# Designing a minibinder against a bacterial phage tail protein

The target is a phage tail protein from bacteria, or possibly one domain of it.

Target sequence: MSVINRATAHYAAQERLIISVPEWGDESGPLMVHVFPMTMAEVNLMQKIASKKASNIEQAANIIVVKAKDESGKRIFSINDRDKLMQEADYRVVSRIAEKIEEHFFGDLDTHKGNSDATPSDATS

Starting binder: SIEKIIELIEGAMEKLREALAIAKKYEKGEDVSEEDVRHSIYNALFYLNMGSEDLEEELEELQ

Predicted structure:
Amino acid sequence: MSVINRATAHYAAQERLIISVPEWGDESGPLMVHVFPMTMAEVNLMQKIASKKASNIEQAANIIVVKAKDESGKRIFSINDRDKLMQEADYRVVSRIAEKIEEHFFGDLDTHKGNSDATPSDATS
Amino acid sequence: SIEKIIELIEGAMEKLREALAIAKKYEKGEDVSEEDVRHSIYNALFYLNMGSEDLEEELEELQ
């Protein structure tokens, strides 16, 4: 077995984030958004399109189009849905989903590191 | 569906047309920045990248 096969198997075995979005549900129940780990291709793509502002509604719509998937791993939104997410969807719902995705990948570092660092950093500036 | 294929192609063309217009303004020294050019090109490339995935799925569904 090649090393590349072990790398892709490790990726496939990672836990996915699941986000319940009742606002976009139907008679079957809330929309369930599945978020898989970031690939390097996805990181590179999103960094290029985020060059102006990291937190605007455009960035939120972009991350949703790239990362929001159904249970089978198929993207829920096509690229042409991006403008509708920006212009015709409730920004609080769009932002909440994008923030949950960002928190999943980066949120614990900001919150926990800040709290931990406050006590020991008072002496050395 | 062929309707979605048409929409995907049209969406990508719209973003390319926007990027081309901004690039031409920058070349002429009009009031657009280098960052405006970069953003519009990367936005068009985003549509091409994601649109190609969407197009392939639509072609498979045509059968």

All structures and changes in binding described here are computed predictions, not measurements.

## The binder's second helix and its neighbors

The first variant is S33→D + H39→Y. In the starting binder, which serves as the template, loop residue S33 has no steady contact, and H39 hydrogen-bonds to target E58. Predicted binding is essentially unchanged, and the template stays. D33 forms a salt bridge with target K53, while Y39 lies against target S51, K53 and A54 and hydrogen-bonds to E58 and R82. The added contacts bring no evident gain.

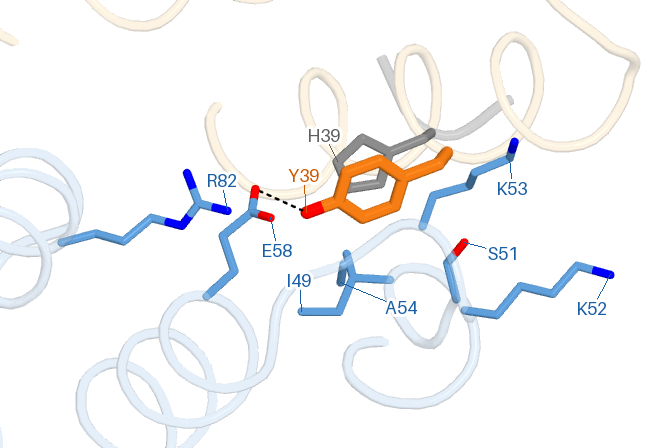
H39→Y beside target S51, K53, A54, E58 and R82, with the old side chain in gray, the new one in orange and the target's residues in blue. Throughout, dashed lines are the polar contacts of just the one model drawn; a bond that most other predictions lack is treated as absent in the text.

In L8→F + M50→N, the original L8 only grazes target I79 and N80. M50 rests against target V65, V66, R75 and I79, and its backbone hydrogen-bonds to R75. The pair is predicted to weaken binding greatly and is dropped. The variant cannot be placed reliably on the target. Putting a polar amide in a largely nonpolar patch is a plausible cause, although the bulkier F8 may contribute.

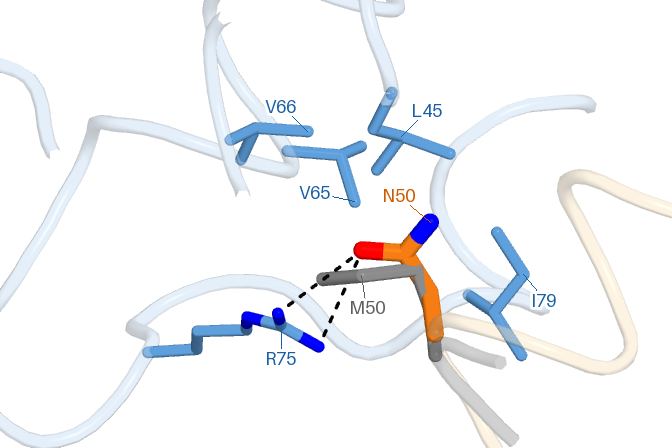
M50→N among target L45, V65, V66, R75 and I79.

A12→I + N43→L changes an alanine with no steady target contact and an asparagine that hydrogen-bonds to target R82. The predicted effect is positive, and this variant becomes the template. I12 also lacks a steady contact, L43 only brushes target I49 and R82, and binder H39 loses its hydrogen bond to target E58. The contacts do not explain the gain; leucine's greater preference for a helix, compared with asparagine, is one possibility.

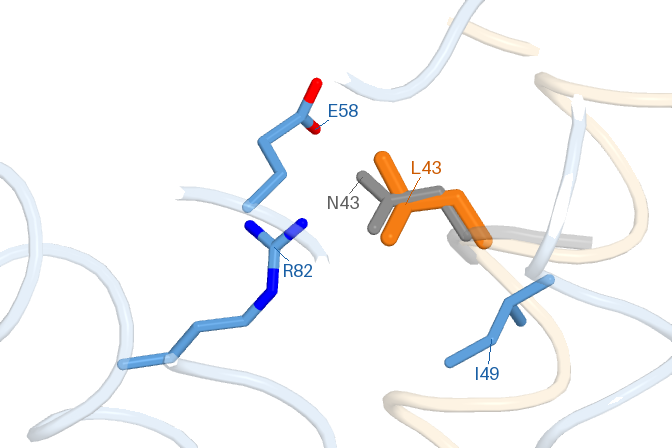
N43→L near target I49, E58 and R82.

## The hydrophobic center and its flanks

F46→V + Y47→R replaces two adjacent rings. F46 nestles among target L45, I49, N62, V66 and I79, and Y47 leans on target I79 and R82. The change is computed to be highly unfavorable, so both rings stay. No dependable model of the complex emerges. Valine probably cannot fill the phenylalanine's space, and arginine would bring a positive charge toward target R82, but the two effects cannot be separated.

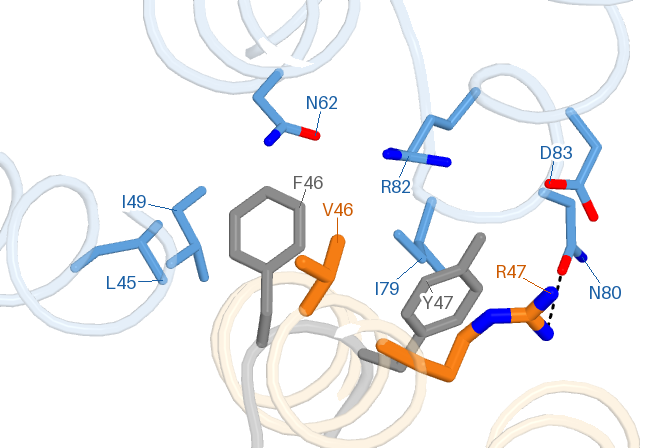
F46→V + Y47→R with target L45, I49, N62, I79, R82 and D83.

In Y42→I + E61→D, the tyrosine being replaced lies against target K48, and the glutamate just reaches target K74. The predicted effect is neutral, and neither edit is kept. I42 meets target I49 instead, D61 has no steady partner, and binder F46 adds contacts with target V65 and R82. Both edited positions appear to allow some variation.

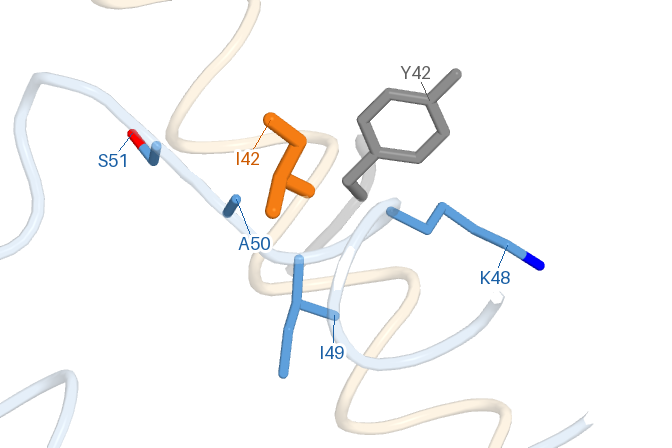
Y42→I beside target K48, I49, A50 and S51.

M50→L + E53→A alters the methionine touching target V65, V66, R75 and I79, along with a glutamate that forms a salt bridge with R75. Computed binding stays about level, leaving the template as it is. L50 contacts target L45, R75 and I79 and retains the backbone hydrogen bond, while A53 hardly reaches R75. Either both edits are tolerated, or a gain from one offsets a loss from the other.

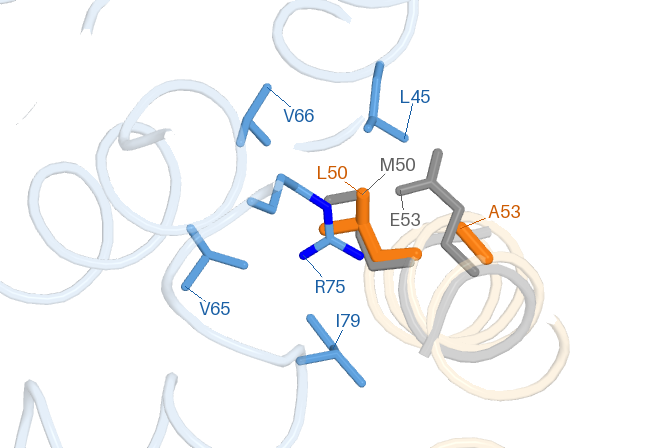
M50→L + E53→A with target L45, V65, V66, R75 and I79.

H39→Y + M50→L combines two edits seen in separate variants. In the template, H39 touches target K53, and M50 still occupies the patch around target V65, V66 and I79. Together the edits are predicted to stabilize the complex, and both are carried forward. Y39 spreads across target loop residues S51, K53 and A54, and L50 again meets target L45, R75 and I79. Broader coverage of the loop and a different nonpolar fit may both help. Each edit previously belonged to a neutral pair, so neither can take the credit alone.

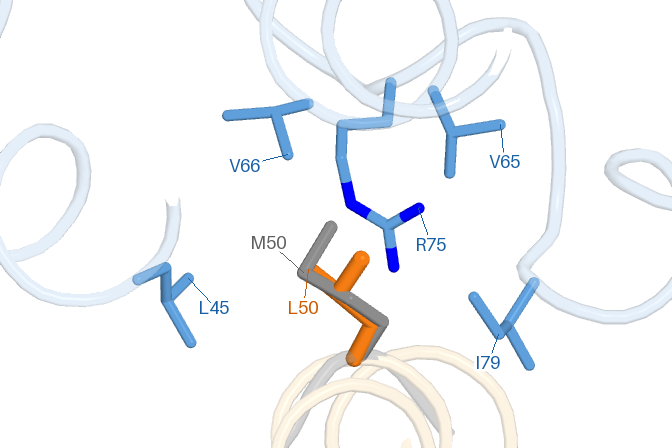
M50→L among target L45, V65, V66, R75 and I79.

L8→Q + L50→V replaces one leucine at the fringe of target I79 and N80 and another seated against target L45, R75 and I79. The predicted effect is negative, and the template keeps both leucines. Q8 only skims N80. V50 preserves the backbone hydrogen bond and the I79 contact but loses the packing against L45 and R75. Valine may be too short for this site, though a cost from Q8 cannot be excluded.

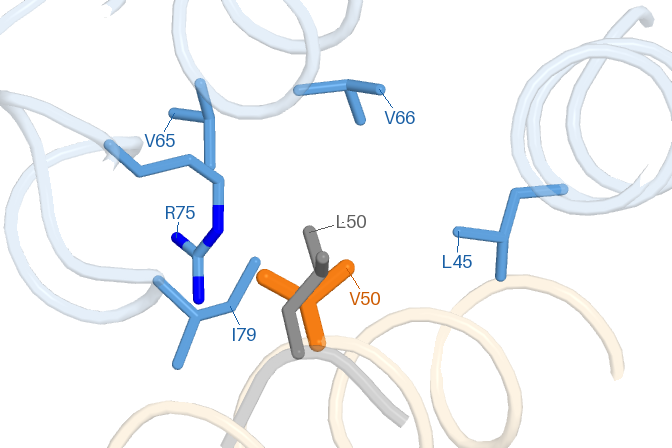
L50→V with target L45, V65, V66, R75 and I79.

## The polar rim and the adjoining core

G11→N + S33→D changes two small residues that make only glancing contact, G11 with target N80 and S33 with target K53. This variant is predicted to strengthen binding and becomes the template. N11 hydrogen-bonds to N80, and D33 forms a salt bridge with K53. Binder E35 gains a hydrogen bond to target S51, binder D36 settles against target K53, and binder E7 trades its backbone hydrogen bond to N80 for packing. Acidic groups suit the target's lysine-rich loop, but S33→D also appeared in a neutral pair, so the gain may depend on N11 or on the changed template.

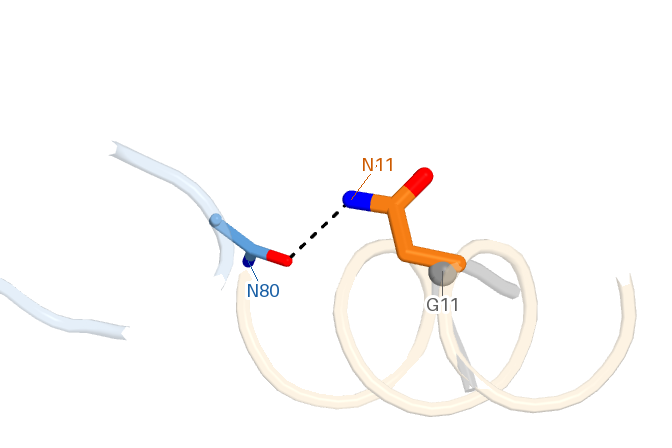
G11→N beside target N80.

In Y42→F + D54→Q, the original Y42 touches target K48. D54 forms a salt bridge with target R75, rests against S78 and hydrogen-bonds to the backbone of I79. The edits are predicted to destabilize the complex severely and are discarded. F42 keeps the K48 contact, and Q54 keeps those with S78 and I79, but the salt bridge disappears. Binder L50 also loses its backbone hydrogen bond to R75, and binder F46 parts from I79. Because position 42 has accepted isoleucine, the loss of aspartate is the likelier cause.

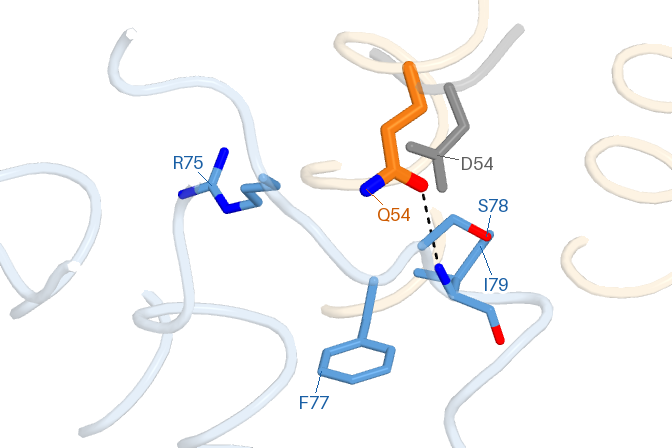
D54→Q with target R75, F77, S78 and I79.

Y47→K + L50→D introduces charges where Y47 touches target I79 and R82 and where L50 touches target L45, R75 and I79. The predicted effect is strongly negative, and the template stands. No bound arrangement can be assigned with confidence. Charged groups are costly to remove from water, and these largely nonpolar contacts probably offer too little in return.

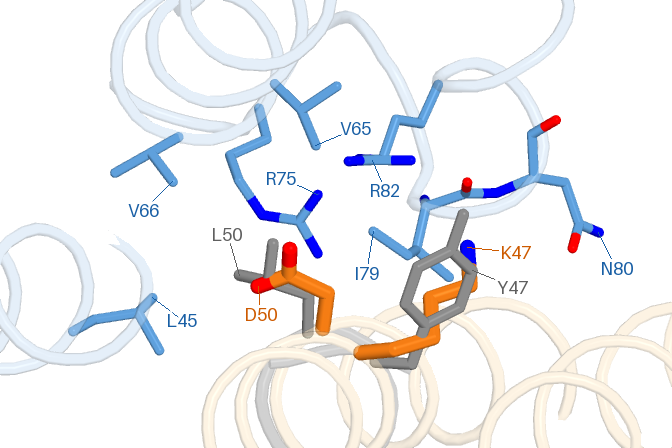
Y47→K + L50→D laid onto the template's pose, with target L45, V65, V66, R75, I79 and R82.

L8→F + D54→Q edits the leucine now resting on target N80 and the aspartate that engages target R75, S78 and I79. Binding is predicted to weaken sharply, and neither edit is retained. F8 spans target S78, I79 and N80, yet Q54 again lacks the salt bridge. Binder L50 loses its backbone hydrogen bond, and binder F46 loses contact with target N62 and I79. Similar losses in both Q54 variants suggest that aspartate's charge and short reach help seat the neighboring hydrophobic residues.

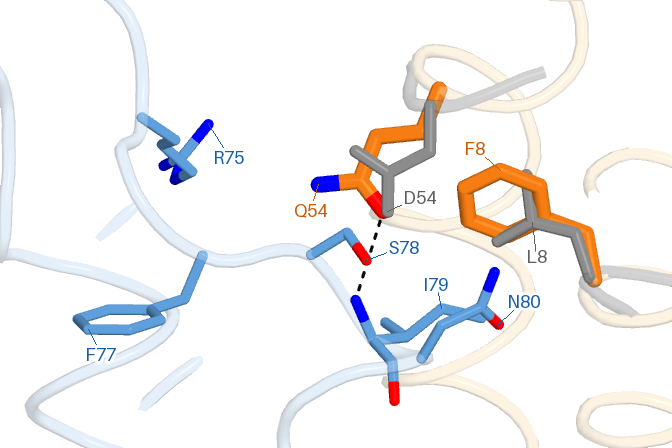
L8→F + D54→Q near target R75, S78, I79 and N80.

In E35→A + Y47→K, the outgoing glutamate hydrogen-bonds to target S51 and touches K53, while the tyrosine covers target I79 and R82. The pair is computed to be very unfavorable and is set aside. A35 keeps only the K53 contact. Binder K47 forms a salt bridge with target D83 but sits near the positive R82, and binder F46 loses its contact with I79. A new salt bridge apparently cannot replace the ring's packing, although the missing S51 hydrogen bond may also matter.

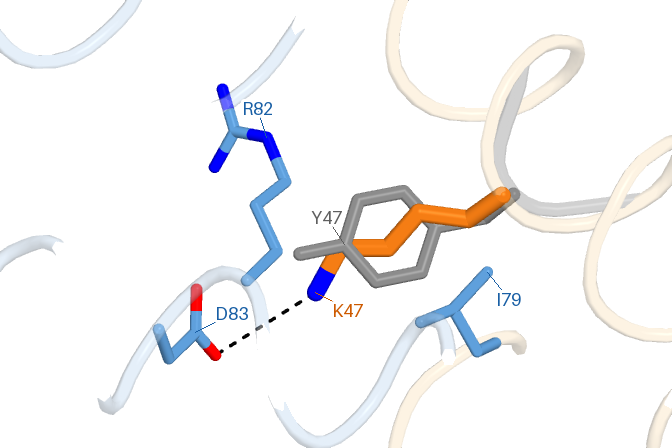
Y47→K beside target I79, R82 and D83.

## Around target N80 and the lysine-rich loop

K4→Q + E53→K replaces a lysine that scarcely reaches target N80 and reverses the charge of the glutamate paired with target R75. No appreciable change in binding is predicted, so the template is retained. Q4 hydrogen-bonds to N80 through both backbone and side chain, while the binder's new K53 makes little contact with R75. The E53 salt bridge again looks dispensable, though the accompanying edit could be compensating.

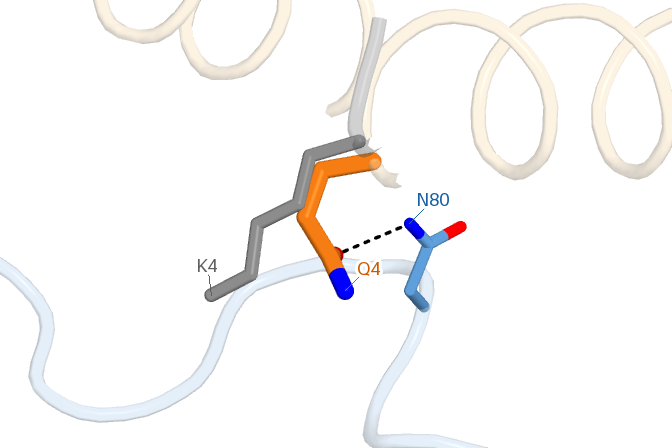
K4→Q beside target N80.

In R38→W + Y39→L, the original R38 lightly touches target Q47, K48 and A50. Y39 covers target S51, K53 and A54 and, in this template, hydrogen-bonds to E58. The variant is predicted to destabilize the complex and is not adopted. W38 finds no steady partner, and L39 contacts only target I49 and S51. Leucine probably lacks the reach to cover the loop, and it has no hydroxyl for E58; removing the arginine may add to the cost.

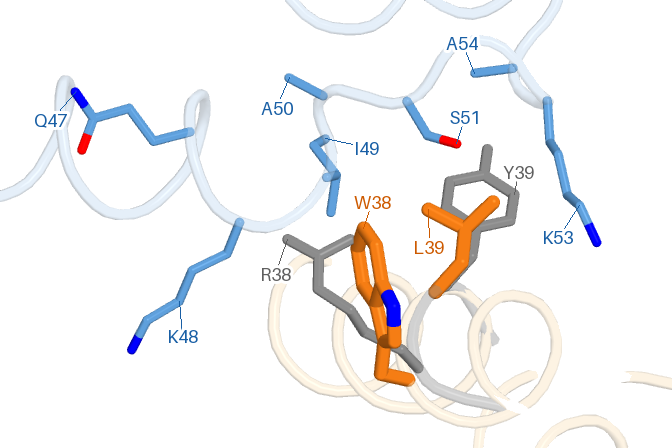
R38→W + Y39→L along target Q47, K48, I49, A50, S51, K53 and A54.

L8→E + L43→V changes a leucine lying against target N80 and another that grazes target I49 and R82. The result is computed to be unfavorable, and both leucines remain. E8 adds a hydrogen bond to N80, and V43 rests against I49, so the contacts offer no clear explanation. Valine's poor helix propensity, or lost nonpolar packing within the binder at position 8, could be responsible.

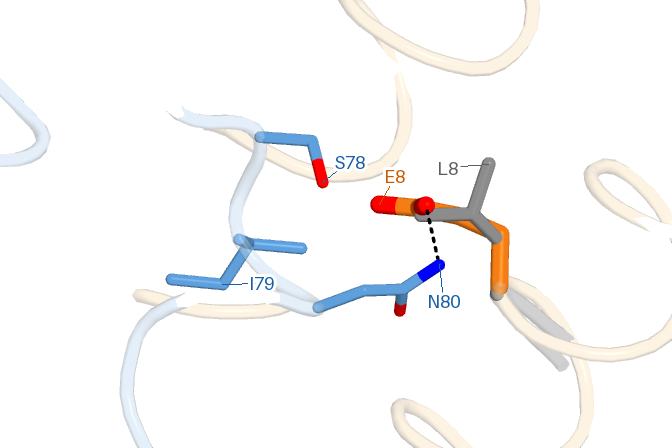
L8→E near target S78, I79 and N80.

Y39→E + E53→Q exchanges the tyrosine that engages target S51, K53, A54 and E58 and neutralizes the glutamate facing target R75. The predicted effect is negative, and the template is unchanged. Q53 still hydrogen-bonds to R75. E39 hydrogen-bonds to S51 and touches target K53 but gives up A54 and E58, while binder E35 loses its hydrogen bond and binder D36 its packing on the loop. Other edits at position 53 occurred in neutral variants, which points to E39, perhaps because it replaces a broad ring with another charge in an already acidic stretch.

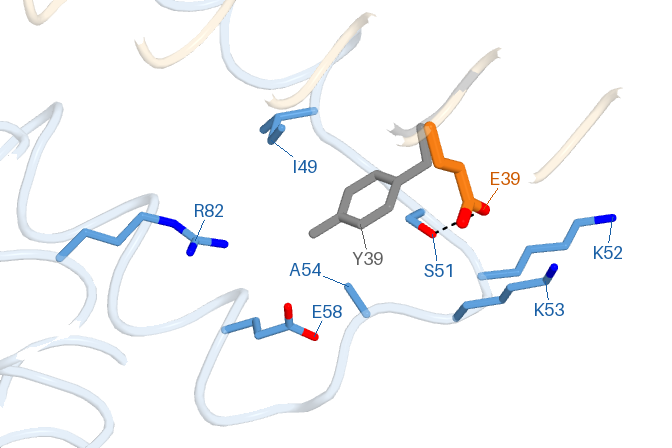
Y39→E with target S51, K52, K53, A54 and E58.

## The interface as a whole

The best design carries G11→N + A12→I + S33→D + H39→Y + N43→L + M50→L. Together these edits are predicted to strengthen binding greatly relative to the start, and the interface is modelled with confidence.

Final binder: SIEKIIELIENIMEKLREALAIAKKYEKGEDVDEEDVRYSIYLALFYLNLGSEDLEEELEELQ

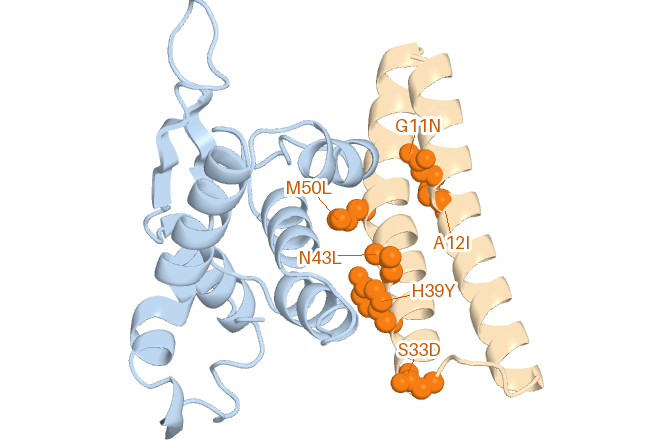
The final complex, with the target in pale blue, the binder in pale orange and the side chains that differ from the start as orange spheres.

The predictions favor a hydrophobic center on the binder's second helix. It needs a phenylalanine-sized group at position 46 against target L45, I49, N62, V66 and I79, an aromatic ring at 47 over target I79 and R82, and leucine or methionine at 50. Beside this center, they favor aspartate at 54, which pairs with target R75 and hydrogen-bonds to the backbone of I79.

Toward the edges, the favored design has tyrosine at 39 across the target's S51 to A54 loop, acidic residues at 33, 35 and 36 around target K53, and asparagine at 11 facing target N80. It also has leucines at 8 and 43 and isoleucine at 12, whose roles are less clear. Binder positions 4, 42, 53 and 61 appear more tolerant.

Because the edits come in pairs, these preferences are inferences. On that basis, the predictions favor avoiding short, polar or charged replacements at 46 and 50, a positive charge at 47, neutralization of D54 and loss of the ring at 39, even when the replacement offers a new contact of its own.